# Mutating a minibinder against a Planococcus alpha/beta hydrolase

The target is an alpha/beta hydrolase from Planococcus.

Target sequence: MKLIRGDVLGYRGITVPYNFIRNSGKAKTLAIFFPGAGYKTTSPLFHFTEEVYLNRVYDVLCVDYRYVDKEYDDFTNEELDQAVKVDAAAVLDKFFLDAQYDEYYIVGKSLGTIAMSLEVKKRRFEKAKLIWLTPLINQPGVLDAMIDSPHRALCFIGDQDRYYSEENYRKLEANPNLATKLYPGLNHSLEYGDRPVDSIGMLQNIIADIDKF

Starting binder sequence: MSKFKFDDALFERKAYLYALAYVQGKKAEADAILKRMGASMKDVKEYFGYDSKNDRKDLKAIIERYREKNG

Predicted complex (target, then binder):
């Protein structure tokens, strides 16, 4: 198992880091992770999902942009939307110069689901398995990508998530390839805001579902 | 529902920068930050659960919470 760190120049020439974990050098499957703006690939949902995939002898690629860093303080919402799209594409374009896999998993959370919504449409990922964590379903680009997707996919979202709406969620339920799970009481971190022990139990349930997928 | 498009961490970072500019008397900078957020002072205060009649006090509390959380 070997950790390889890299970077690329992204939107407006700002450096975007990535971390690649090569399991055995013979892995047939790659899992790609698109984090939130501040919910990192080391945060609990990603950490345990990465471990699930490493135990399956998959390779892991973490696209580790950080939009809470000072370089982005002057960006508008429109510029951040563009940045996450350009940055994710730049990392993947560089990475795939030297790599090819038989199968792909793509796991995105929050802001990362904006990039994910574009990447899943690419021919390379036509048969990828998808995990949508707290997707920004208030964004037409994300919502439509999920509704129209032929991919086998999971979706995890709480009914206290500020980007959740019943109307948009019902549209997701119409996609037979997307298994959605709506969690009463969970927020945008898939946690109860004031019940940490119960939130660990919900994390266990979510990771167990990911492990079966 | 929140008017901020993306992510709680991103909203909190921008709200911190706004509150800091406001408290420092940098009105033009504070106004520019709100415009980039697509938000109002009311939106920022409501996000954190503040509704006192003292805007400066509420915004100072936002600064203190952010620094405590993010070092």
């Amino acid at each position: 198992m070997k950790l390889i760190r890299g970077d690329v120049l992204g939107y407006r020439g700002i450096t975007v880091p990535y971390n690649f974990i090569r399991n055995s050098g013979k892995a047939k499957t790659l899992a790609i992770f698109f984090p939130g703006a501040g919910y990192k690939t080391t945060s609990p949902l990603f950490h345990f999902t990465e471990e699930v995939y490493l135990n399956r002898v998959y390779d892991v690629l973490c696209v580790d942009y950080r939009y809470v860093d000072k370089e982005y303080d002057d960006f508008t919402n429109e510029e951040l939307d563009q940045a996450v799209k350009v940055d994710a594409a730049a990392v993947l374009d560089k990475f795939f110069l030297d790599a090819q896999y038989d199968e792909y998993y793509i796991v995105g959370k929050s802001l990362g689901t904006i990039a994910m919504s574009l990447e899943v449409k690419k021919r390379r990922f036509e048969k990828a398995k998808l995990i949508w964590l707290t997707p920004l379903i208030n964004q037409p680009g994300v919502l439509d990508a999920m509704i129209d997707s032929p991919h086998r996919a999971l979706c995890f979202i709480g009914d206290q998530d500020r980007y959740y709406s019943e109307e948009n969620y019902r549209k997701l339920e119409a996609n037979p390839n997307l298994a959605t799970k709506l969690y009463p009481g969970l927020n945008h971190s898939l946690e109860y805001g004031d019940r940490p022990v119960d939130s660990i139990g919900m994390l266990q349930n979510i990771i167990a579902d990911i492990d079966k997928f | 529902m929140s008017k901020f498009k993306f992510d709680d961490a991103l909203f909190e970072r921008k709200a911190y920068l706004y509150a800091l500019a406001y408290v420092q008397g940098k009105k033009a900078e504070a106004d520019a930050i709100l415009k980039r957020m697509g938000a109002s002072m009311k939106d920022v205060k409501e996000y954190f659960g503040y509704d006192s009649k003292n805007d400066r006090k509420d915004l100072k509390a936002i600064i203190e919470r952010y620094r405590e959380k993010n070092g």

All structures here, and all gains, losses or ties in binding, are computed estimates rather than measurements.

## 1. F6->K, L10->S and M37->L

In terms of binding the target, F6->K, L10->S and M37->L presumably make the binder far inferior to the starting design. The binder's F6, in the N-terminal loop, originally packs against target N77, D81, L111, I114 and Q139, while L10 in helix 1 rests on target A37, Y67 and L80. M37 in helix 2 makes a backbone hydrogen bond to target N77. The variant has no reliable pose. Losing two hydrophobic anchors is a plausible cause, though their effects cannot be separated.

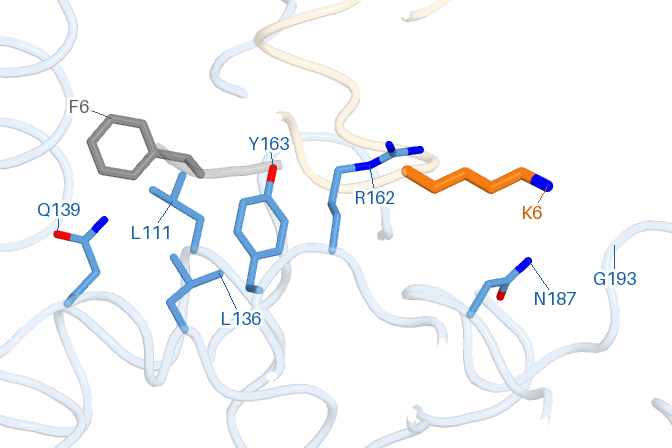
F6->K overlaid on the earlier pose near target L111, L136 and Q139, with the old side chain gray, the new one orange and target residues blue. The close-ups each come from a single predicted structure, whose polar contacts are dashed; a bond that most other predictions lack is treated as absent in the text.

## 2. S2->T and R13->I

Prediction: S2->T and R13->I in the binder greatly weaken binding. The binder's loop residue S2 has no stable contact to lose, but R13 in helix 1 forms a salt bridge with target D73. Isoleucine cannot pair with a carboxylate, making it the likelier reason that the placement becomes uncertain.

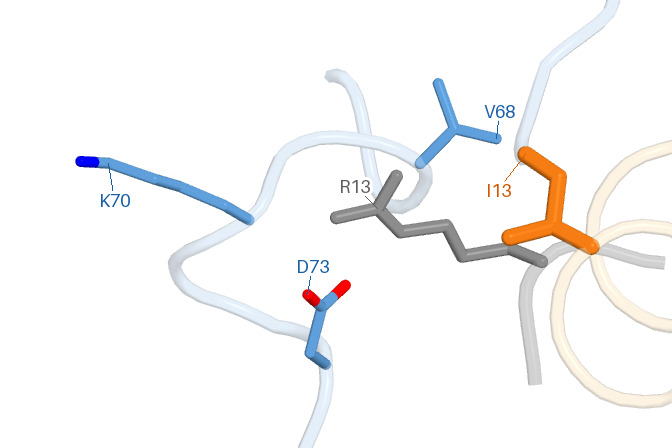
R13->I beside target V68, K70 and D73.

## 3. M1->N, D7->K and L10->F

According to the prediction, the variant with M1->N, D7->K and L10->F binds worse than the starting design. The binder's M1 lies against target R162, and its loop residue D7 hydrogen-bonds to target S110 and the A37 backbone. Lysine reverses that residue's charge, while phenylalanine may crowd the space L10 fills. With no dependable pose, the cause stays open.

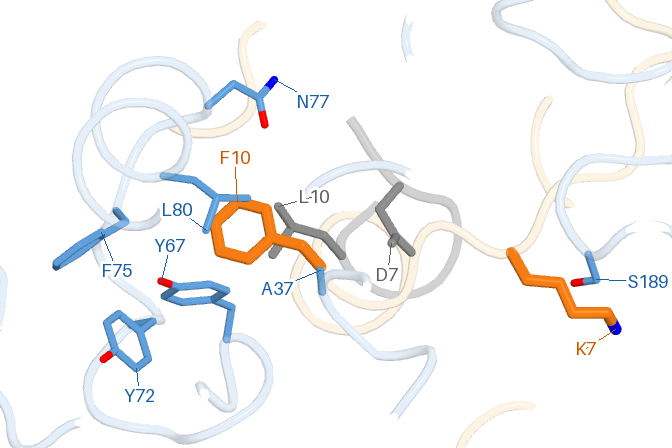
L10->F and D7->K near target A37, Y67, L80 and S189.

## 4. S2->A, A9->Q and K14->V

Together, S2->A, A9->Q and K14->V presumably leave the binder far inferior to the starting design at binding. In the binder's helix 1, A9 grazes target G38 and V68, and K14 hydrogen-bonds to the backbone of target Y72 and D73. Valine cannot supply those bonds, and glutamine may need more room than alanine's site offers. No convincing pose emerges to settle the matter.

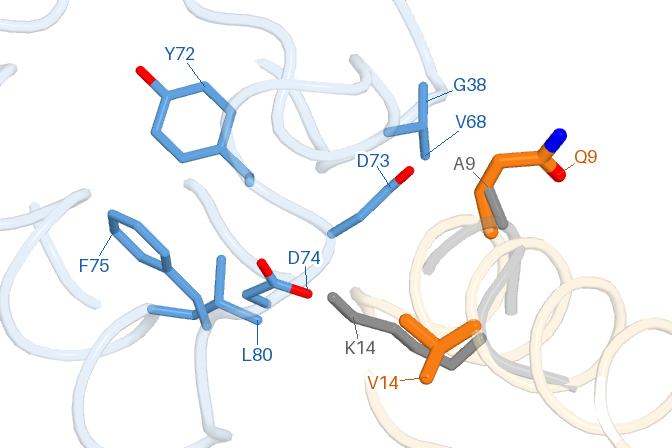
A9->Q and K14->V overlaid on the earlier pose near target G38, V68, Y72 and D73.

## 5. L10->R

Prediction: L10->R in the binder sharply weakens binding. This lone mutation is enough to leave the pose uncertain. Leucine suits the largely nonpolar patch of target A37, Y67 and L80, where arginine would probably bury a charge without a partner.

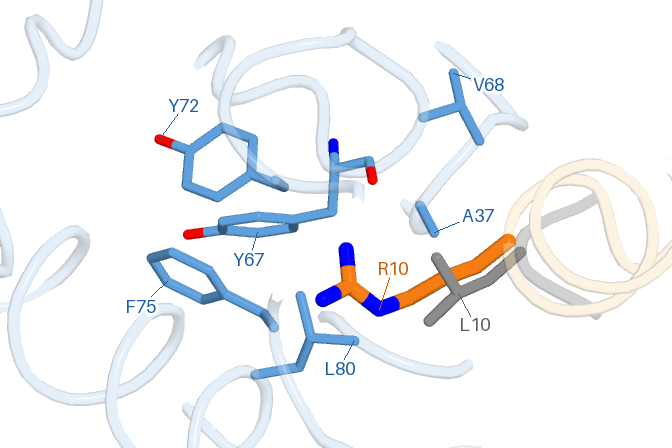
L10->R overlaid on the earlier pose near target A37, Y67 and L80.

## 6. F6->N and K14->M

According to the prediction, the F6->N and K14->M variant binds far worse than the starting design. Asparagine offers much less surface than the ring that meets target L111 and I114. Methionine keeps roughly lysine's reach but lacks the amine that bonds to the target backbone. Either could explain why the binder finds no clear placement.

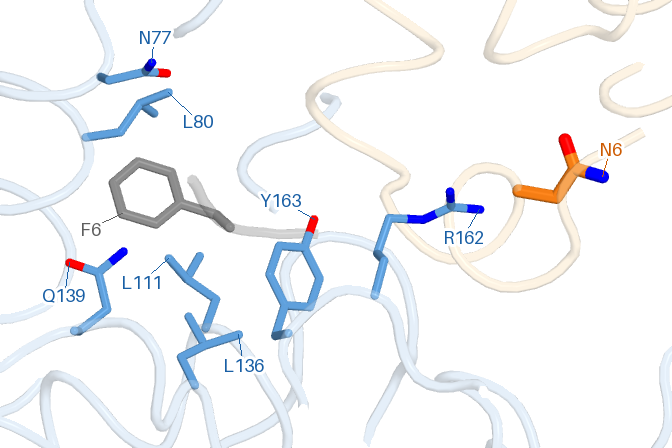
F6->N overlaid on the earlier pose near target N77, L111 and Q139.

## 7. F6->I, A9->V and K14->F

For binding, F6->I, A9->V and K14->F presumably make the binder far inferior to the starting design, and the pose is again unreliable. Isoleucine keeps binder position 6 hydrophobic, but its branched shape may fit poorly against target L111. The variant also adds bulk near target G38 and removes the hydrogen-bond donor at binder position 14, so shape alone cannot be blamed.

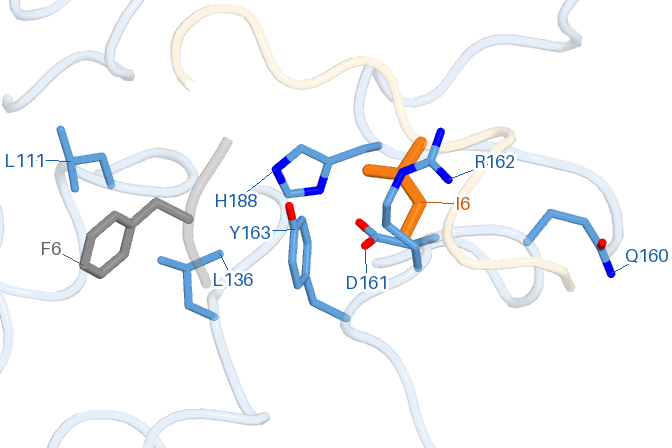
F6->I overlaid on the earlier pose near target L111, L136 and Y163.

## 8. R13->M and Y47->E

Prediction: R13->M and Y47->E in the binder greatly weaken binding. Methionine gives up the salt bridge to target D73, and glutamate replaces a helix 3 ring that packs against target R162. Glutamate could in principle pair with that arginine, but no trustworthy pose supports this. As in variant 2, suspicion falls on the lost charge at binder position 13. The starting design remains the best design so far.

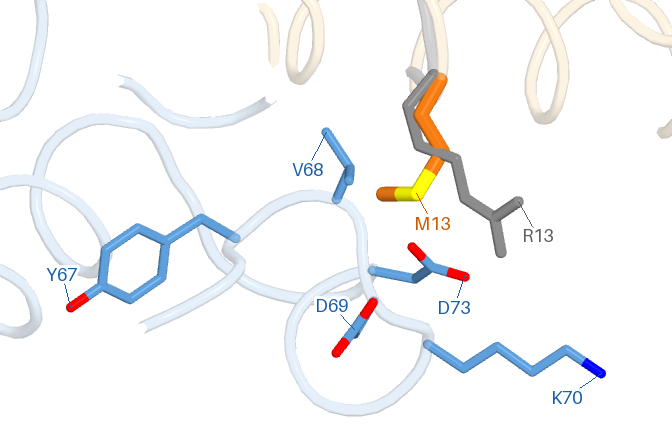
R13->M overlaid on the earlier pose near target V68, K70 and D73.

## 9. F6->Y and K14->R

According to the prediction, the F6->Y and K14->R variant binds far better than the starting design, and both mutations are carried forward. The binder's Y6 still packs against target N77 and L111, and now also L80 and L136. It adds hydrogen bonds to target D81 and the N77 backbone, plus backbone hydrogen bonds involving target R162, Y163 and H188. The binder's R14 bonds to target N77 and the F75 backbone in place of lysine's former partners.

Nearby, the binder's D7 trades target S110 for the G38 backbone, and its Y47 leaves target R162. Both mutations keep the old chemistry while adding hydrogen-bonding capacity, which probably explains the gain, though neither is tested alone.

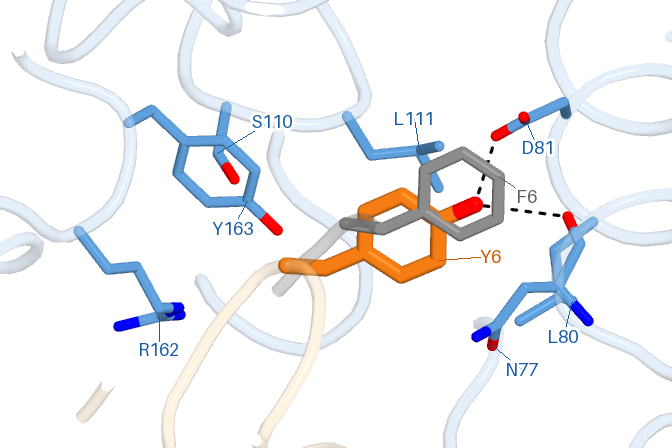
F6->Y among target N77, L80, D81, L111 and Y163.

## 10. M1->F, F4->H and L17->M

In binding the target, M1->F, F4->H and L17->M presumably make the binder inferior to the best design so far. The binder's F4 packs against target R162 and makes a backbone hydrogen bond to it, whereas H4 only brushes target Y163. F1 loses methionine's faint contact with target R162, while M17 in helix 1 rests on target D73 just as leucine does. The cost therefore seems to lie in the loop.

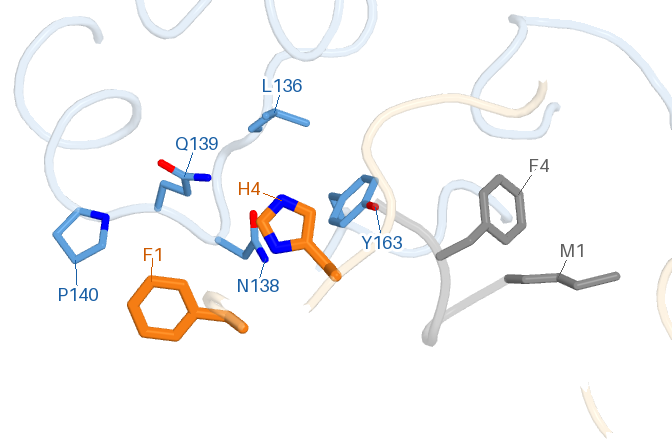
F4->H and M1->F near target L136, Q139 and Y163, with the old binder overlaid on the new pose.

## 11. L10->R

Prediction: L10->R in the binder, now alongside Y6 and R14, greatly weakens binding. Leucine here packs against target A37, V68 and L80, and with arginine the pose becomes uncertain. The added hydrogen bonds elsewhere apparently cannot offset a charge on this nonpolar patch.

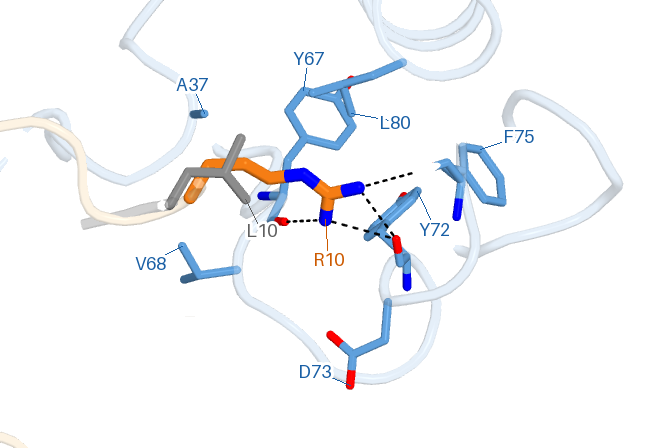
L10->R near target A37, V68 and L80.

## 12. K5->S

According to the prediction, the K5->S variant binds better than the best design so far, and takes its place. The binder's K5 packs against target N77, while serine merely grazes target Y163. Its neighbors in the loop adjust: K3 gains a backbone hydrogen bond to target Y163, and F4 exchanges its contacts with target R162 for a backbone hydrogen bond to N77. The smaller side chain may let the loop settle more comfortably.

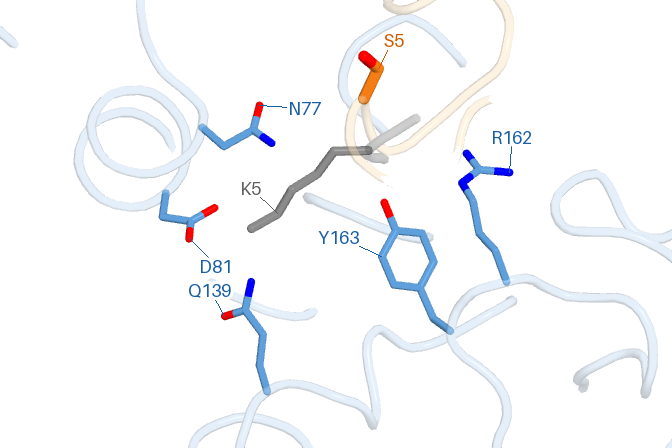
K5->S near target N77, R162 and Y163.

## 13. K3->F, A9->P and L10->E

With K3->F, A9->P and L10->E, the binder is presumably far inferior at binding to the best design so far. Phenylalanine replaces a lysine that contacts target R162 and Y163. Proline may distort helix 1 where alanine rests on target G38, and glutamate brings a charge to target A37 and V68. No reliable pose results, and any of these changes could contribute.

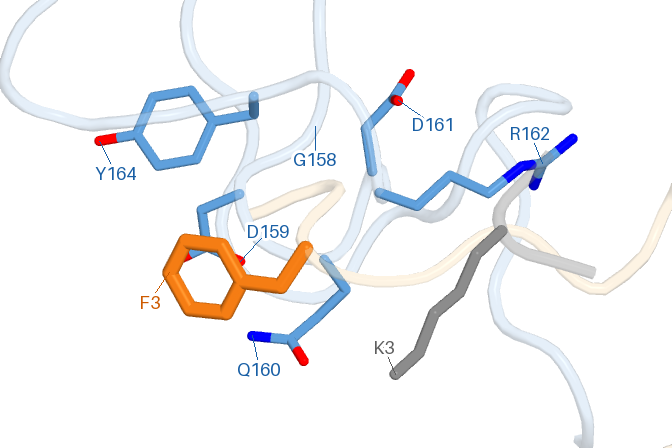
K3->F overlaid on the earlier pose near target D159, D161 and R162.

## 14. Y6->K and L17->K

Prediction: Y6->K and L17->K in the binder severely weaken binding. The binder's K6 keeps no stable contact, giving up tyrosine's packing and its hydrogen bond to target D81, and K17 only skims target D73. The binder shifts, and although its D8 gains a salt bridge with target R162, its K3, F4 and D7 lose hydrogen bonds. The missing ring is the likelier cause.

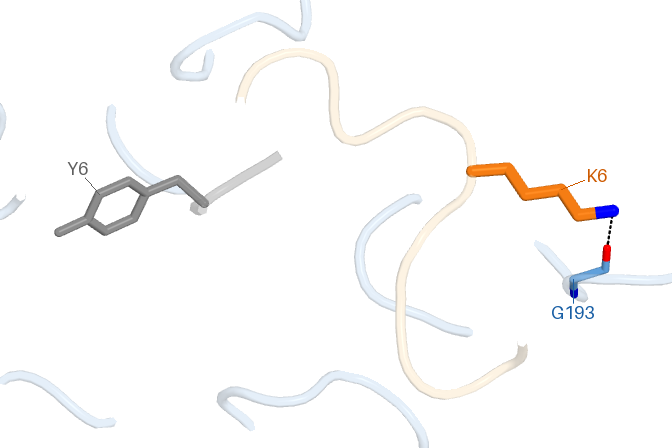
Y6->K near target G193, with the old binder overlaid on the new pose.

## 15. K3->Q, F4->N and F48->Y

According to the prediction, the variant with K3->Q, F4->N and F48->Y binds better than the best design so far, and all three mutations are kept. The binder's Q3 only grazes target R162 and loses the backbone bond to Y163, while N4 retains the one to target N77. Position 48, in the binder's helix 3, has no lasting target contact before or after. These contacts do not explain the gain.

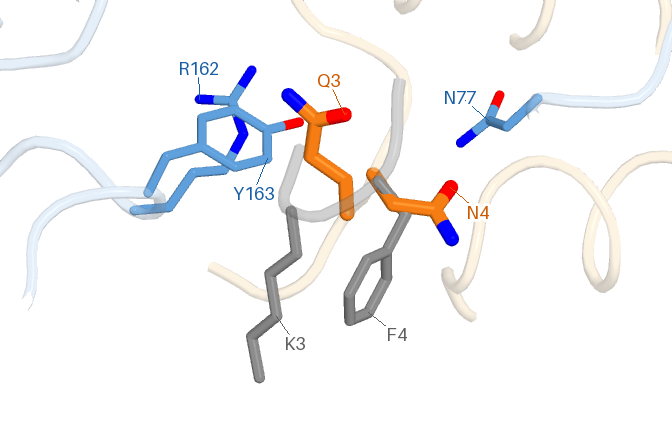
F4->N and K3->Q near target N77, R162 and Y163.

## 16. D7->I

In terms of binding, D7->I presumably makes the binder far inferior to the best design so far. The binder's D7 hydrogen-bonds to the backbone of target A37, G38 and Y39, a natural fit for a carboxylate accepting from amide groups. Isoleucine cannot do this, and only brushes target S110, L136, R162, Y163 and H188. The pose moves, loosening the binder's N4 and Y6. New salt bridges from its D8 and R36 to target R162 and D74 evidently do not compensate.

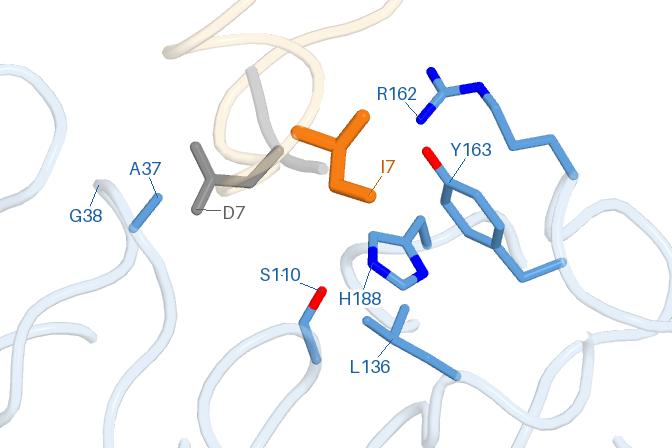
D7->I near target A37, G38, S110 and H188.

## 17. R13->W and L17->R

Prediction: R13->W and L17->R in the binder greatly weaken binding. The binder's R13 packs against target V68 and pairs with D73, but tryptophan holds no stable contact. R17 lies against target D73 without restoring the salt bridge. The pose shifts, and the binder's Y6 and D7 lose some contacts, suggesting that the charge needs to sit at position 13.

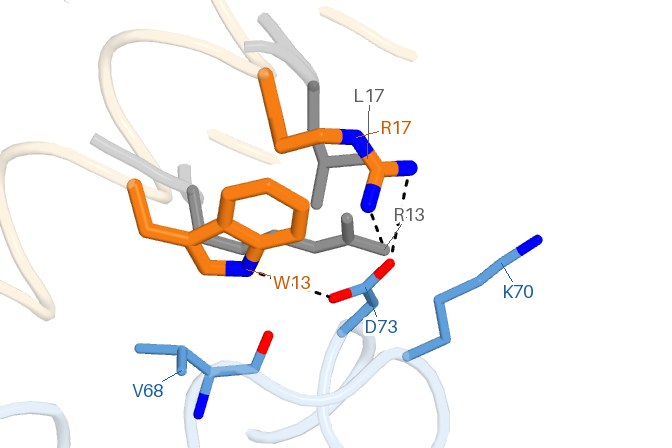
R13->W and L17->R beside target V68, K70 and D73.

## What this target wants from a binder

The best design overall is variant 15, which carries K3->Q, F4->N, K5->S, F6->Y, K14->R and F48->Y. It is predicted to bind far better than the starting design, with a confidently modelled interface.

Final binder sequence: MSQNSYDDALFERRAYLYALAYVQGKKAEADAILKRMGASMKDVKEYYGYDSKNDRKDLKAIIERYREKNG

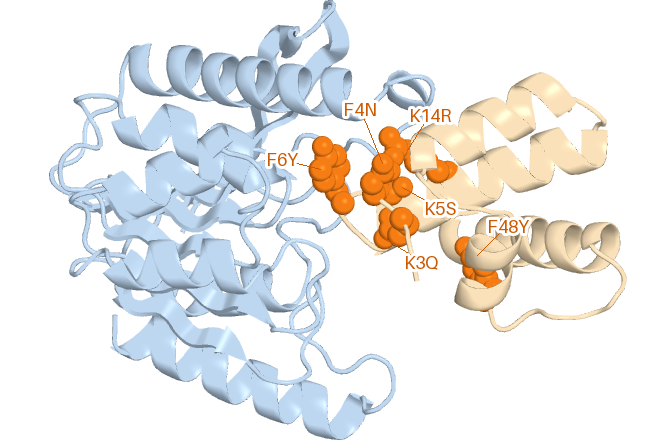
The final complex, with the target pale blue, the binder pale orange and side chains that differ from the start as orange spheres.

The predictions favor an interface carried by the binder's N-terminal loop and helix 1. Position 6 suits tyrosine, which packs against target L80, L111 and L136 while bonding to D81. Position 7 suits aspartate, facing the target backbone from A37 to Y39. Position 10 suits leucine against target A37 and V68. Arginine is favored at 13 for target D73, and at 14 for target N77 and the F75 backbone.

In support, the binder's small A9 rests on target G38, L17 on D73, and R36 on D74 and T76. Binder positions 3 to 5 accommodate uncharged polar residues.

The predictions most clearly disfavor arginine at binder position 10 and isoleucine at 7, each tested alone. Removing the ring at 6 or the positive charge at 13 or 14 also looks costly, although those changes always come with other mutations.